A minibinder against bacterial 3-dehydroquinate dehydratase

The target is a bacterial 3-dehydroquinate dehydratase: MATILVLHGPNLNLLGTREPEIYGRETLADIDQKLMTLCLERGHHLHFLQSNAEYELIDRIHDARREGVNFIVINPAAFTHTSVALRDALAGVGIPFVECHLSNVFSREAFRHHSYFSDIAVGVVCGFGSQSYELALQAAFNYLDKNKPEQKHS

The starting design is an 89-residue minibinder: SMFEEALRYVDELTSDDLSELFLYARRVKSAARPGSRLDQLAKQIKATIAKIVYNLSYAGRPEARRKIRKYRRKLRRLLREGIRELRRQ

In silico complex, binder last:
């Protein structure tokens, strides 16, 4: 049993209504419900936060270390391209994470091609709509299976 | 069955209790014939549990508390039906 935290950056609370050609028609609640089901299938705990406020995401990451969170799935949204502070929070707590995006950021505006997170993430999943989250969560499961403490010694 | 125990305490089940019940319902679904009433009920029980656990993360919010009450009522109904179907099979 592990604890996974899913973080959604700014404006992701608008999913399902804004730019559905880019982001799909599923709401954030729809995505979170699918992820909850996947975690329950594996016997894992799952927590969520969506925030437009950089400091709320940072503070949640700090709390995650104290709470013993084992893996983070983060869609930093616009903070992907701007937030050294959020990058430093993830680096500082040392919790493994996957960066994900609904759209293929490499096919969009030039400013979306750089990420403050991709060089320190376990991996990046982008371009599959809501499935990007599901794939990122599966990557988390695989990582946790391979890196469980004492799993190979009993 | 765990459905019977869960029905007795449905309003008091914690996230950990609900996680255990989810896994039990998965086993019930795996043993049921695909497309059967029990298969359908087990699927609905799992989905309802997931909604309760999700909203328990936000239990400080009145909207989430309303949804928790709604989904616990639904879970109670589904557990009763699931118990009947288990006794028939």
């Amino acid at each position: 049993m592990a604890t996974i935290l899913v973080l959604h950056g700014p404006n992701l609370n608008l999913l399902g209504t804004r730019e559905p050609e880019i982001y799909g028609r599923e709401t954030l609640a729809d995505i979170d419900q699918k992820l909850m089901t996947l975690c329950l299938e594996r016997g894992h705990h799952l927590h969520f936060l969506q925030s437009n406020a950089e400091y709320e995401l940072i503070d949640r990451i700090h709390d995650a270390r104290r709470e013993g969170v084992n893996f983070i799935v983060i869609n930093p949204a616009a903070f992907t391209h701007t937030s050294v502070a959020l990058r430093d929070a993830l680096a500082g707590v040392g919790i493994p994470f996957v960066e994900c995006h609904l759209s293929n950021v490499f096919s969009r505006e030039a400013f979306r091609h750089h990420s403050y997170f991709s060089d320190i993430a376990v991996g990046v999943v982008c371009g599959f709509g809501s499935q990007s989250y599901e794939l990122a969560l599966q990557a988390a499961f695989n990582y946790l299976d391979k890196n469980k403490p004492e799993q190979k010694h009993s | 069955s765990m459905f019977e125990e869960a029905l007795r305490y449905v309003d008091e089940l914690t996230s950990d209790d609900l996680s255990e019940l989810f896994l039990y319902a998965r086993r019930v679904k795996s043993a049921a014939r695909p497309g059967s009433r029990l298969d359908q009920l087990a699927k609905q029980i799992k989905a309802t549990i997931a909604k309760i656990v999700y909203n328990l993360s936000y239990a400080g919010r009145p909207e989430a508390r309303r949804k928790i009450r709604k989904y616990r009522r639904k879970l109670r109904r589904l557990l009763r039906e699931g118990i009947r179907e288990l006794r028939r099979q």

The site consists of a target helix, running through Ala29 to Glu41, and the neighbouring strand around His45 to Phe48. From the binder's second helix, Phe22 rests against target Thr37, Leu40 and Glu41, while Arg26 makes a salt bridge to Glu41 and a hydrogen bond to its backbone. From the third helix, Lys46 also pairs with Glu41, Val53 meets Met36, and Tyr54 lies against Asp32, Gln33 and Phe48. Nothing here is measured: the structures are computed, and each effect on binding is judged from the predicted interface.

Bearing L7Y, S57N and Y58L, the first mutant is predicted to bind more strongly than the starting design. Binder Ser57 only grazes the target strand, whereas the longer Asn57 hydrogen-bonds to His47 and leans on Phe48. Leu58 also settles against Phe48, and binder Tyr54 gains contact with Ala29. Position 7, in the first helix, stays off the interface. A better grip on the strand is a plausible explanation, though no substitution is isolated. All three carry forward.

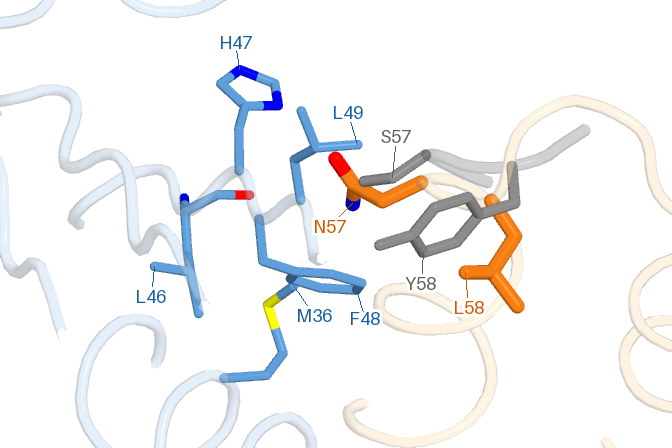
S57N and Y58L beside target Met36 and Leu46 to Leu49, with old side chains gray, new ones orange and target residues blue. These views use one predicted model apiece and draw its polar contacts as dashes; the discussion ignores those that don't recur across predictions.

The mutant with K46E, A50R and V53F is predicted to bind far more weakly than the best design so far. Binder Arg50 gains a hydrogen bond to target Thr37, and Phe53 covers Leu40 as well as Met36. However, Glu41 loses both its salt bridge from binder Lys46 and its backbone hydrogen bond from Arg26. Replacing a partner of this acid with another acid is a likely cost, although crowding by the two larger residues may contribute.

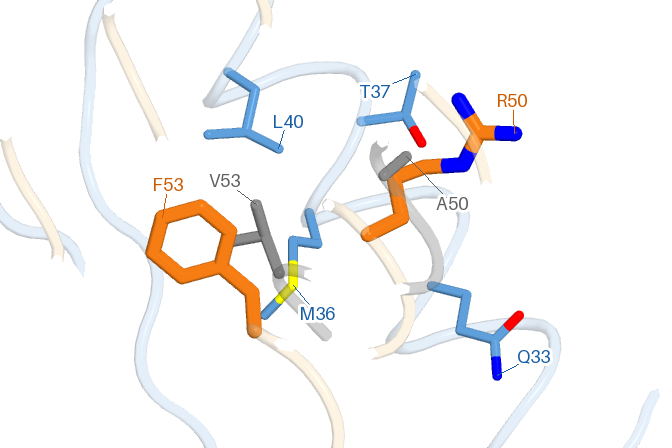
A50R and V53F with target Gln33, Met36, Thr37 and Leu40.

If R26N, A50M and Y54T go ahead, the best design so far is expected to remain the better binder. The pose shifts, with binder Met50 taking over much of Tyr54's patch at target Asp32, Gln33 and Phe48, while Thr54 hardly reaches Phe48. Asn26 loses arginine's bonds to Glu41, and the Lys46 salt bridge goes too. The methionine apparently cannot make up for these combined losses.

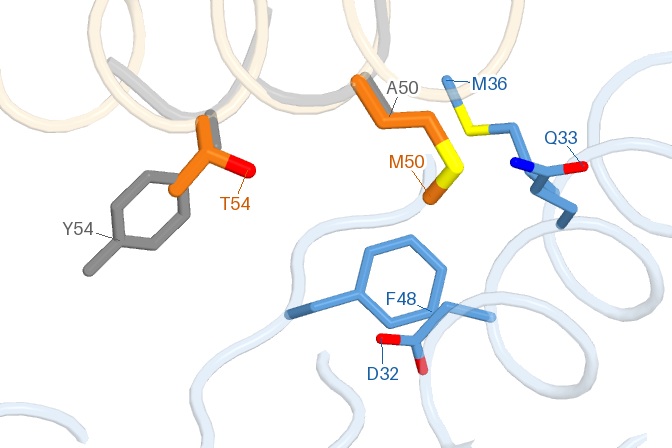
A50M and Y54T near target Asp32, Gln33, Met36 and Phe48, with the old binder laid onto the new pose.

With Y54P alone, predicted binding is far weaker. Binder Tyr54 spans target Ala29, Asp32, Gln33 and Phe48, bridging helix and strand, and without it the mutant cannot be placed reliably. Proline removes that broad ring and also tends to disrupt a helix, so either effect could be responsible.

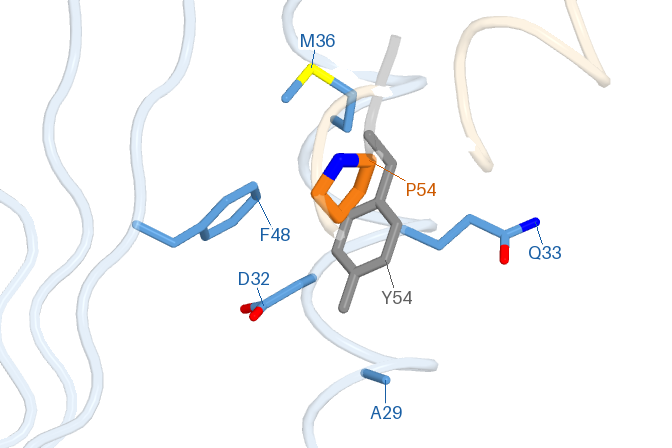
Y54P with target Ala29, Asp32, Gln33, Met36 and Phe48.

Next is F22M, which is predicted to bind more weakly. Binder Met22 keeps phenylalanine's contacts with target Leu40 and Glu41 and adds Thr37. Elsewhere, though, Arg26 loses its salt bridge to Glu41 and Asn57 comes off Phe48. The rigid ring may seat the binder better than a flexible chain does.

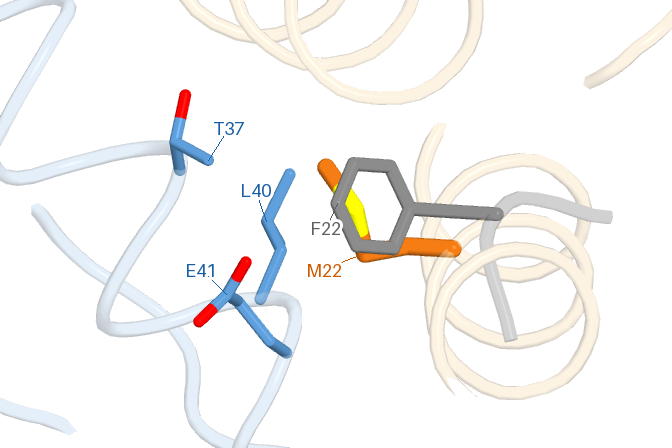
F22M with target Thr37, Leu40 and Glu41.

If D16A is introduced, the mutant is expected to roughly match the best design so far. Binder Asp16, in the second helix, only brushes target His45, and alanine makes no lasting contact, so there seems to be little to lose in this design. Asp16 stays.

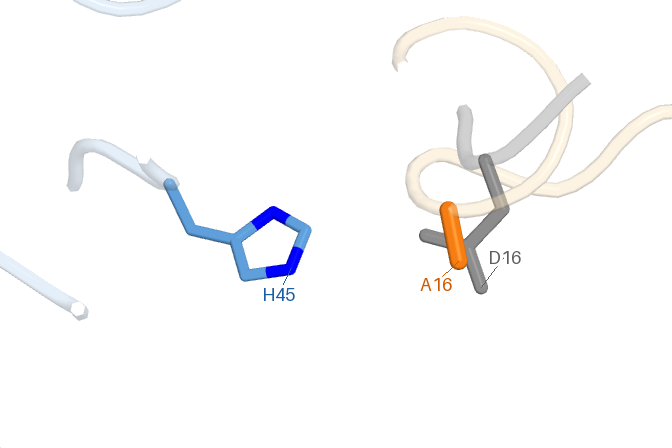
D16A with target His45.

Bearing Y54E, the binder is predicted to bind far more weakly, and again no dependable pose emerges. Glutamate is comfortable in a helix, so backbone disruption is not needed to explain a loss here. It does remove the ring and would put a negative charge near target Asp32. Together with the proline result, this suggests that the tyrosine side chain itself matters.

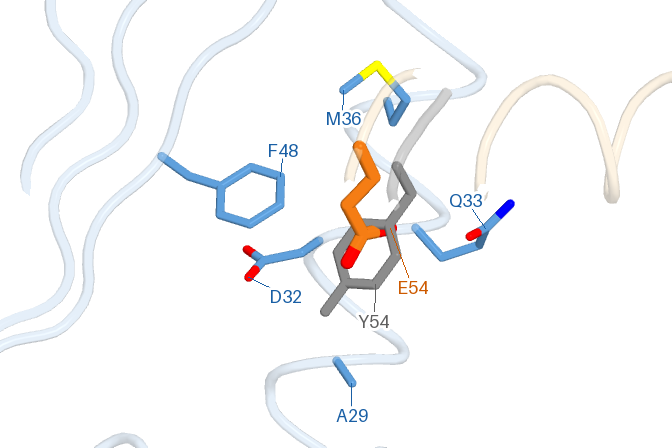
Y54E with target Ala29, Asp32, Gln33, Met36 and Phe48.

The combination of F22L, K46A and L58A gives far weaker predicted binding. It shrinks the binder's contact with target Leu40 and Glu41, removes the lysine that pairs with Glu41, and trims the side chain against Phe48. The complex is too uncertain for new contacts to be read, and the loss cannot be assigned to any one substitution.

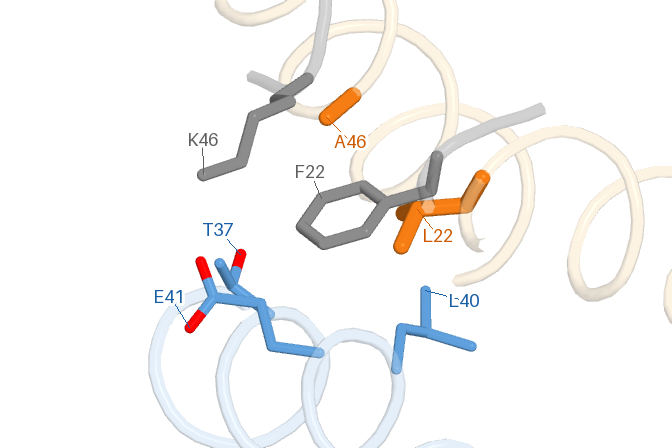
F22L and K46A with target Thr37, Leu40 and Glu41.

If S19F goes ahead, the best design so far is expected to keep its lead. Binder Ser19, in the second helix, scarcely reaches target Leu40, while Phe19 spreads over Met1, Leu40, Gly43, His44 and His45. The added contacts do not explain the decline, although a rigid ring may fit awkwardly against this loop.

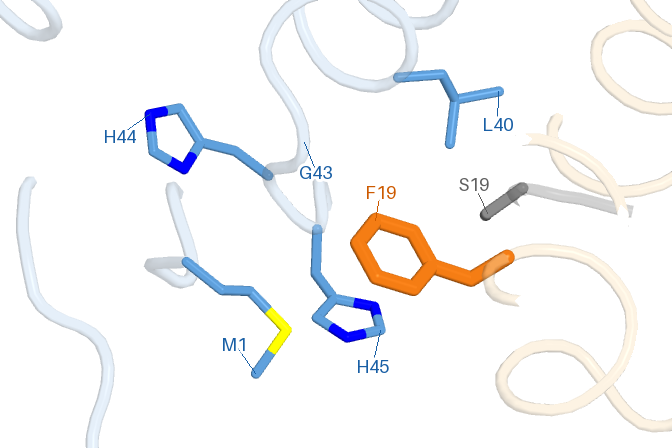
S19F with target Met1, Leu40, Gly43, His44 and His45.

With L58D, predicted binding is about unchanged. Binder Asp58 gives up leucine's contact with target Phe48, while Asn57 gains a hydrogen bond to that residue's backbone. Either the leucine contributes little or the new bond compensates. Leu58 is retained.

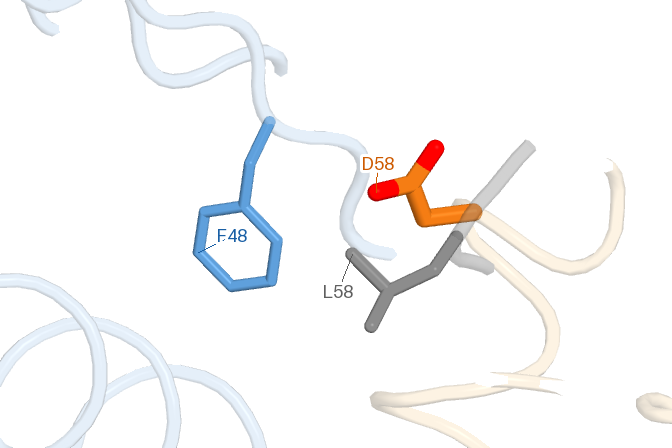
L58D with target Phe48.

The mutant with S19M, N57F and L58M is predicted to bind more weakly. Binder Met19 reaches target Met1, Leu40, Gly43 and His45. Phe57 lies against His47 and Phe48 but cannot make asparagine's hydrogen bond, and Met58 drifts off Phe48. Losing the polar link to the strand is a reasonable suspect, but this mutant cannot separate the three effects.

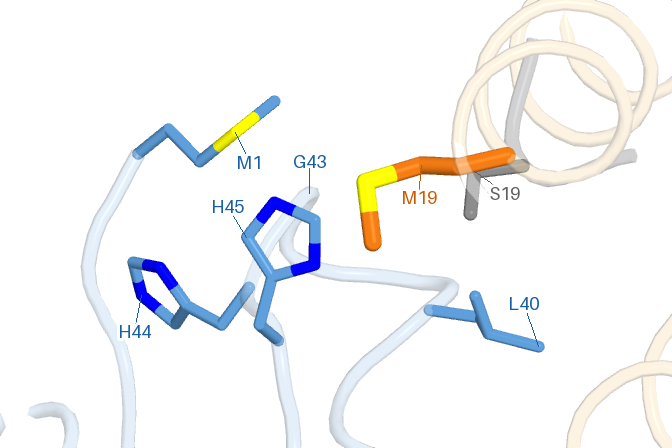
S19M with target Met1, Leu40, Gly43, His44 and His45.

If V53K goes ahead, the best design so far is expected to be outperformed. Binder Val53 reaches only target Met36, whereas Lys53 lies along both Met36 and Leu40, and Asn57 gains a hydrogen bond to the Phe48 backbone. No new salt bridge appears, so lysine probably helps through its long, flexible hydrocarbon stem. Phe53 reached the same pair earlier, but its effect was mixed with those of other substitutions. V53K carries forward.

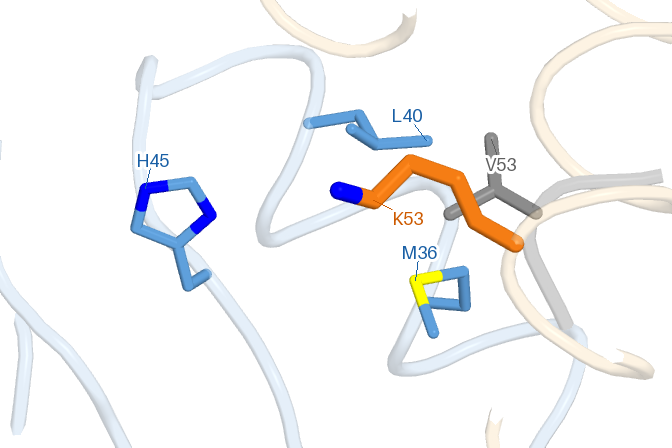
V53K with target Met36, Leu40 and His45.

Bearing S19M on this new background, the binder is predicted to bind more strongly still. Where serine only skims target Leu40 and His45, Met19 nestles against Leu40, Gly43, His44 and His45, and binder Asn57 closes up against His47. Methionine may adapt to this loop in a way phenylalanine cannot. Its earlier appearance in a weaker mutant could reflect the accompanying substitutions, or the absence of Lys53. S19M carries forward.

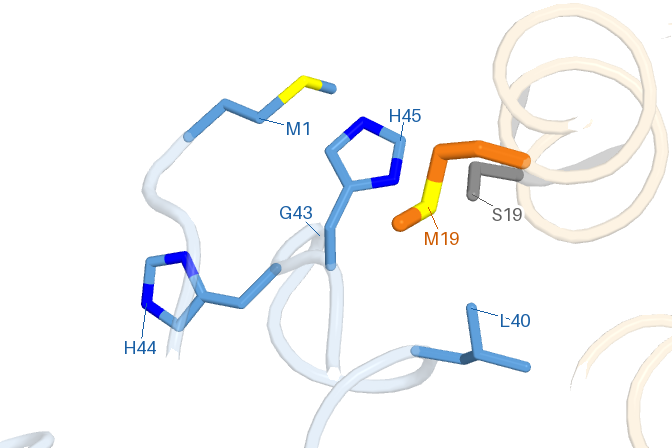
S19M with target Met1, Leu40, Gly43, His44 and His45.

The mutant with D16G, R26P and K51P is predicted to bind far more weakly. In the best design so far, binder Asp16 now hydrogen-bonds to target His45 and Arg26 to the Glu41 backbone, and both bonds disappear. Position 51 makes no stable contact before or after. Placing glycine and proline in both binding helices probably destabilizes them as well, so the lost bonds may be only part of the cost.

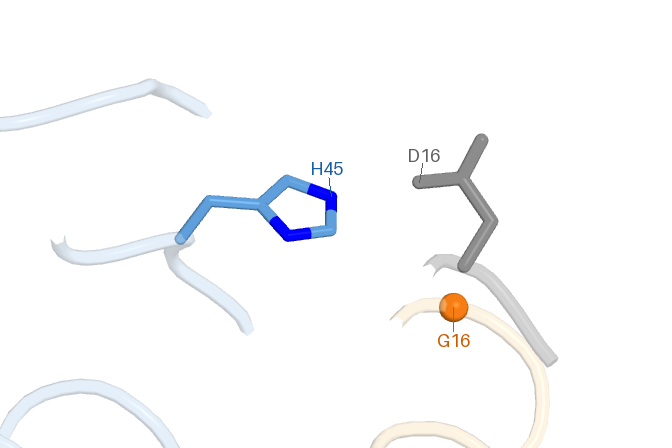
D16G with target His45.

If K51Y is introduced, predicted binding stays about level. Binder Tyr51 reaches target Gln33, which the lysine does not, but this extra contact with a polar side chain seems to add little. Lys51 stays.

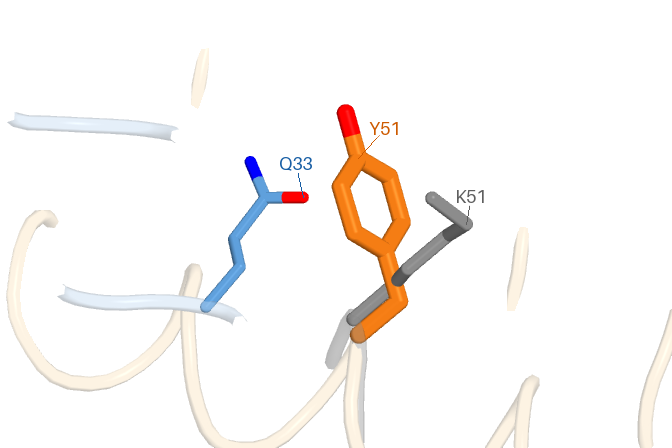
K51Y with target Gln33.

With L58H, the binder is predicted to bind more weakly. Binder His58 touches target Phe48 just as leucine does, so the contacts do not explain the drop. Polarity alone is an unlikely reason, since aspartate was tolerated here in an earlier design.

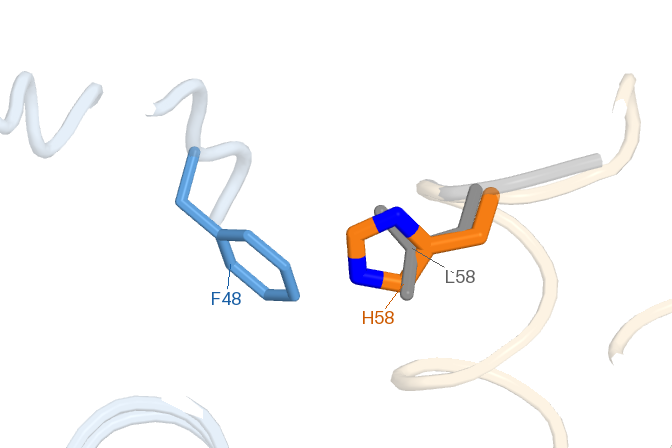
L58H with target Phe48.

The best design overall carries L7Y, S19M, V53K, S57N and Y58L. It is predicted to bind far more strongly than the starting design, and its interface is modelled with confidence: SMFEEAYRYVDELTSDDLMELFLYARRVKSAARPGSRLDQLAKQIKATIAKIKYNLNLAGRPEARRKIRKYRRKLRRLLREGIRELRRQ

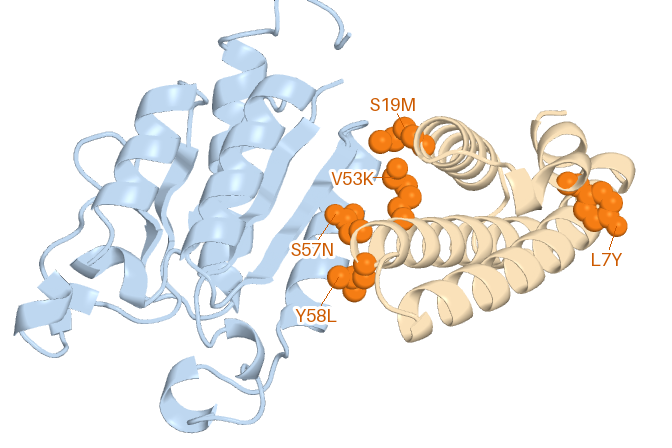
The whole final complex, with the target pale blue, the binder pale orange and the side chains that differ from the start as orange spheres.

The predictions favor a binder that holds the target's helix and strand together. The clearest requirement is binder Tyr54, whose ring spans target Ala29, Asp32, Gln33 and Phe48. Around target Leu40, they favor phenylalanine at binder position 22 and long, flexible side chains nearby: Lys53 across Met36 and Leu40, and Met19 against Leu40 and Gly43 to His45.

Polar contacts flank this core. Binder Lys46 forms a salt bridge with target Glu41, and Arg26 hydrogen-bonds to its backbone. Both look worth keeping, although they were only changed alongside other residues. At the strand, the predictions favor a hydrogen-bonding residue such as binder Asn57, which in the final design bonds to the backbone of target Leu46 and Phe48, again without having been tested alone. Binder Asp16 bonds to target His45 but was dispensable earlier. Position 51 tolerates tyrosine, and position 58 accepts leucine or aspartate more readily than histidine.

The predictions argue against proline or glutamate at binder position 54, methionine at 22, phenylalanine at 19, and combinations that strip target Glu41 of its partners or put helix breakers in the binding helices. Added contact alone is a poor guide to predicted binding at this site, where the shape and flexibility of a side chain appear to matter more than how much surface it reaches.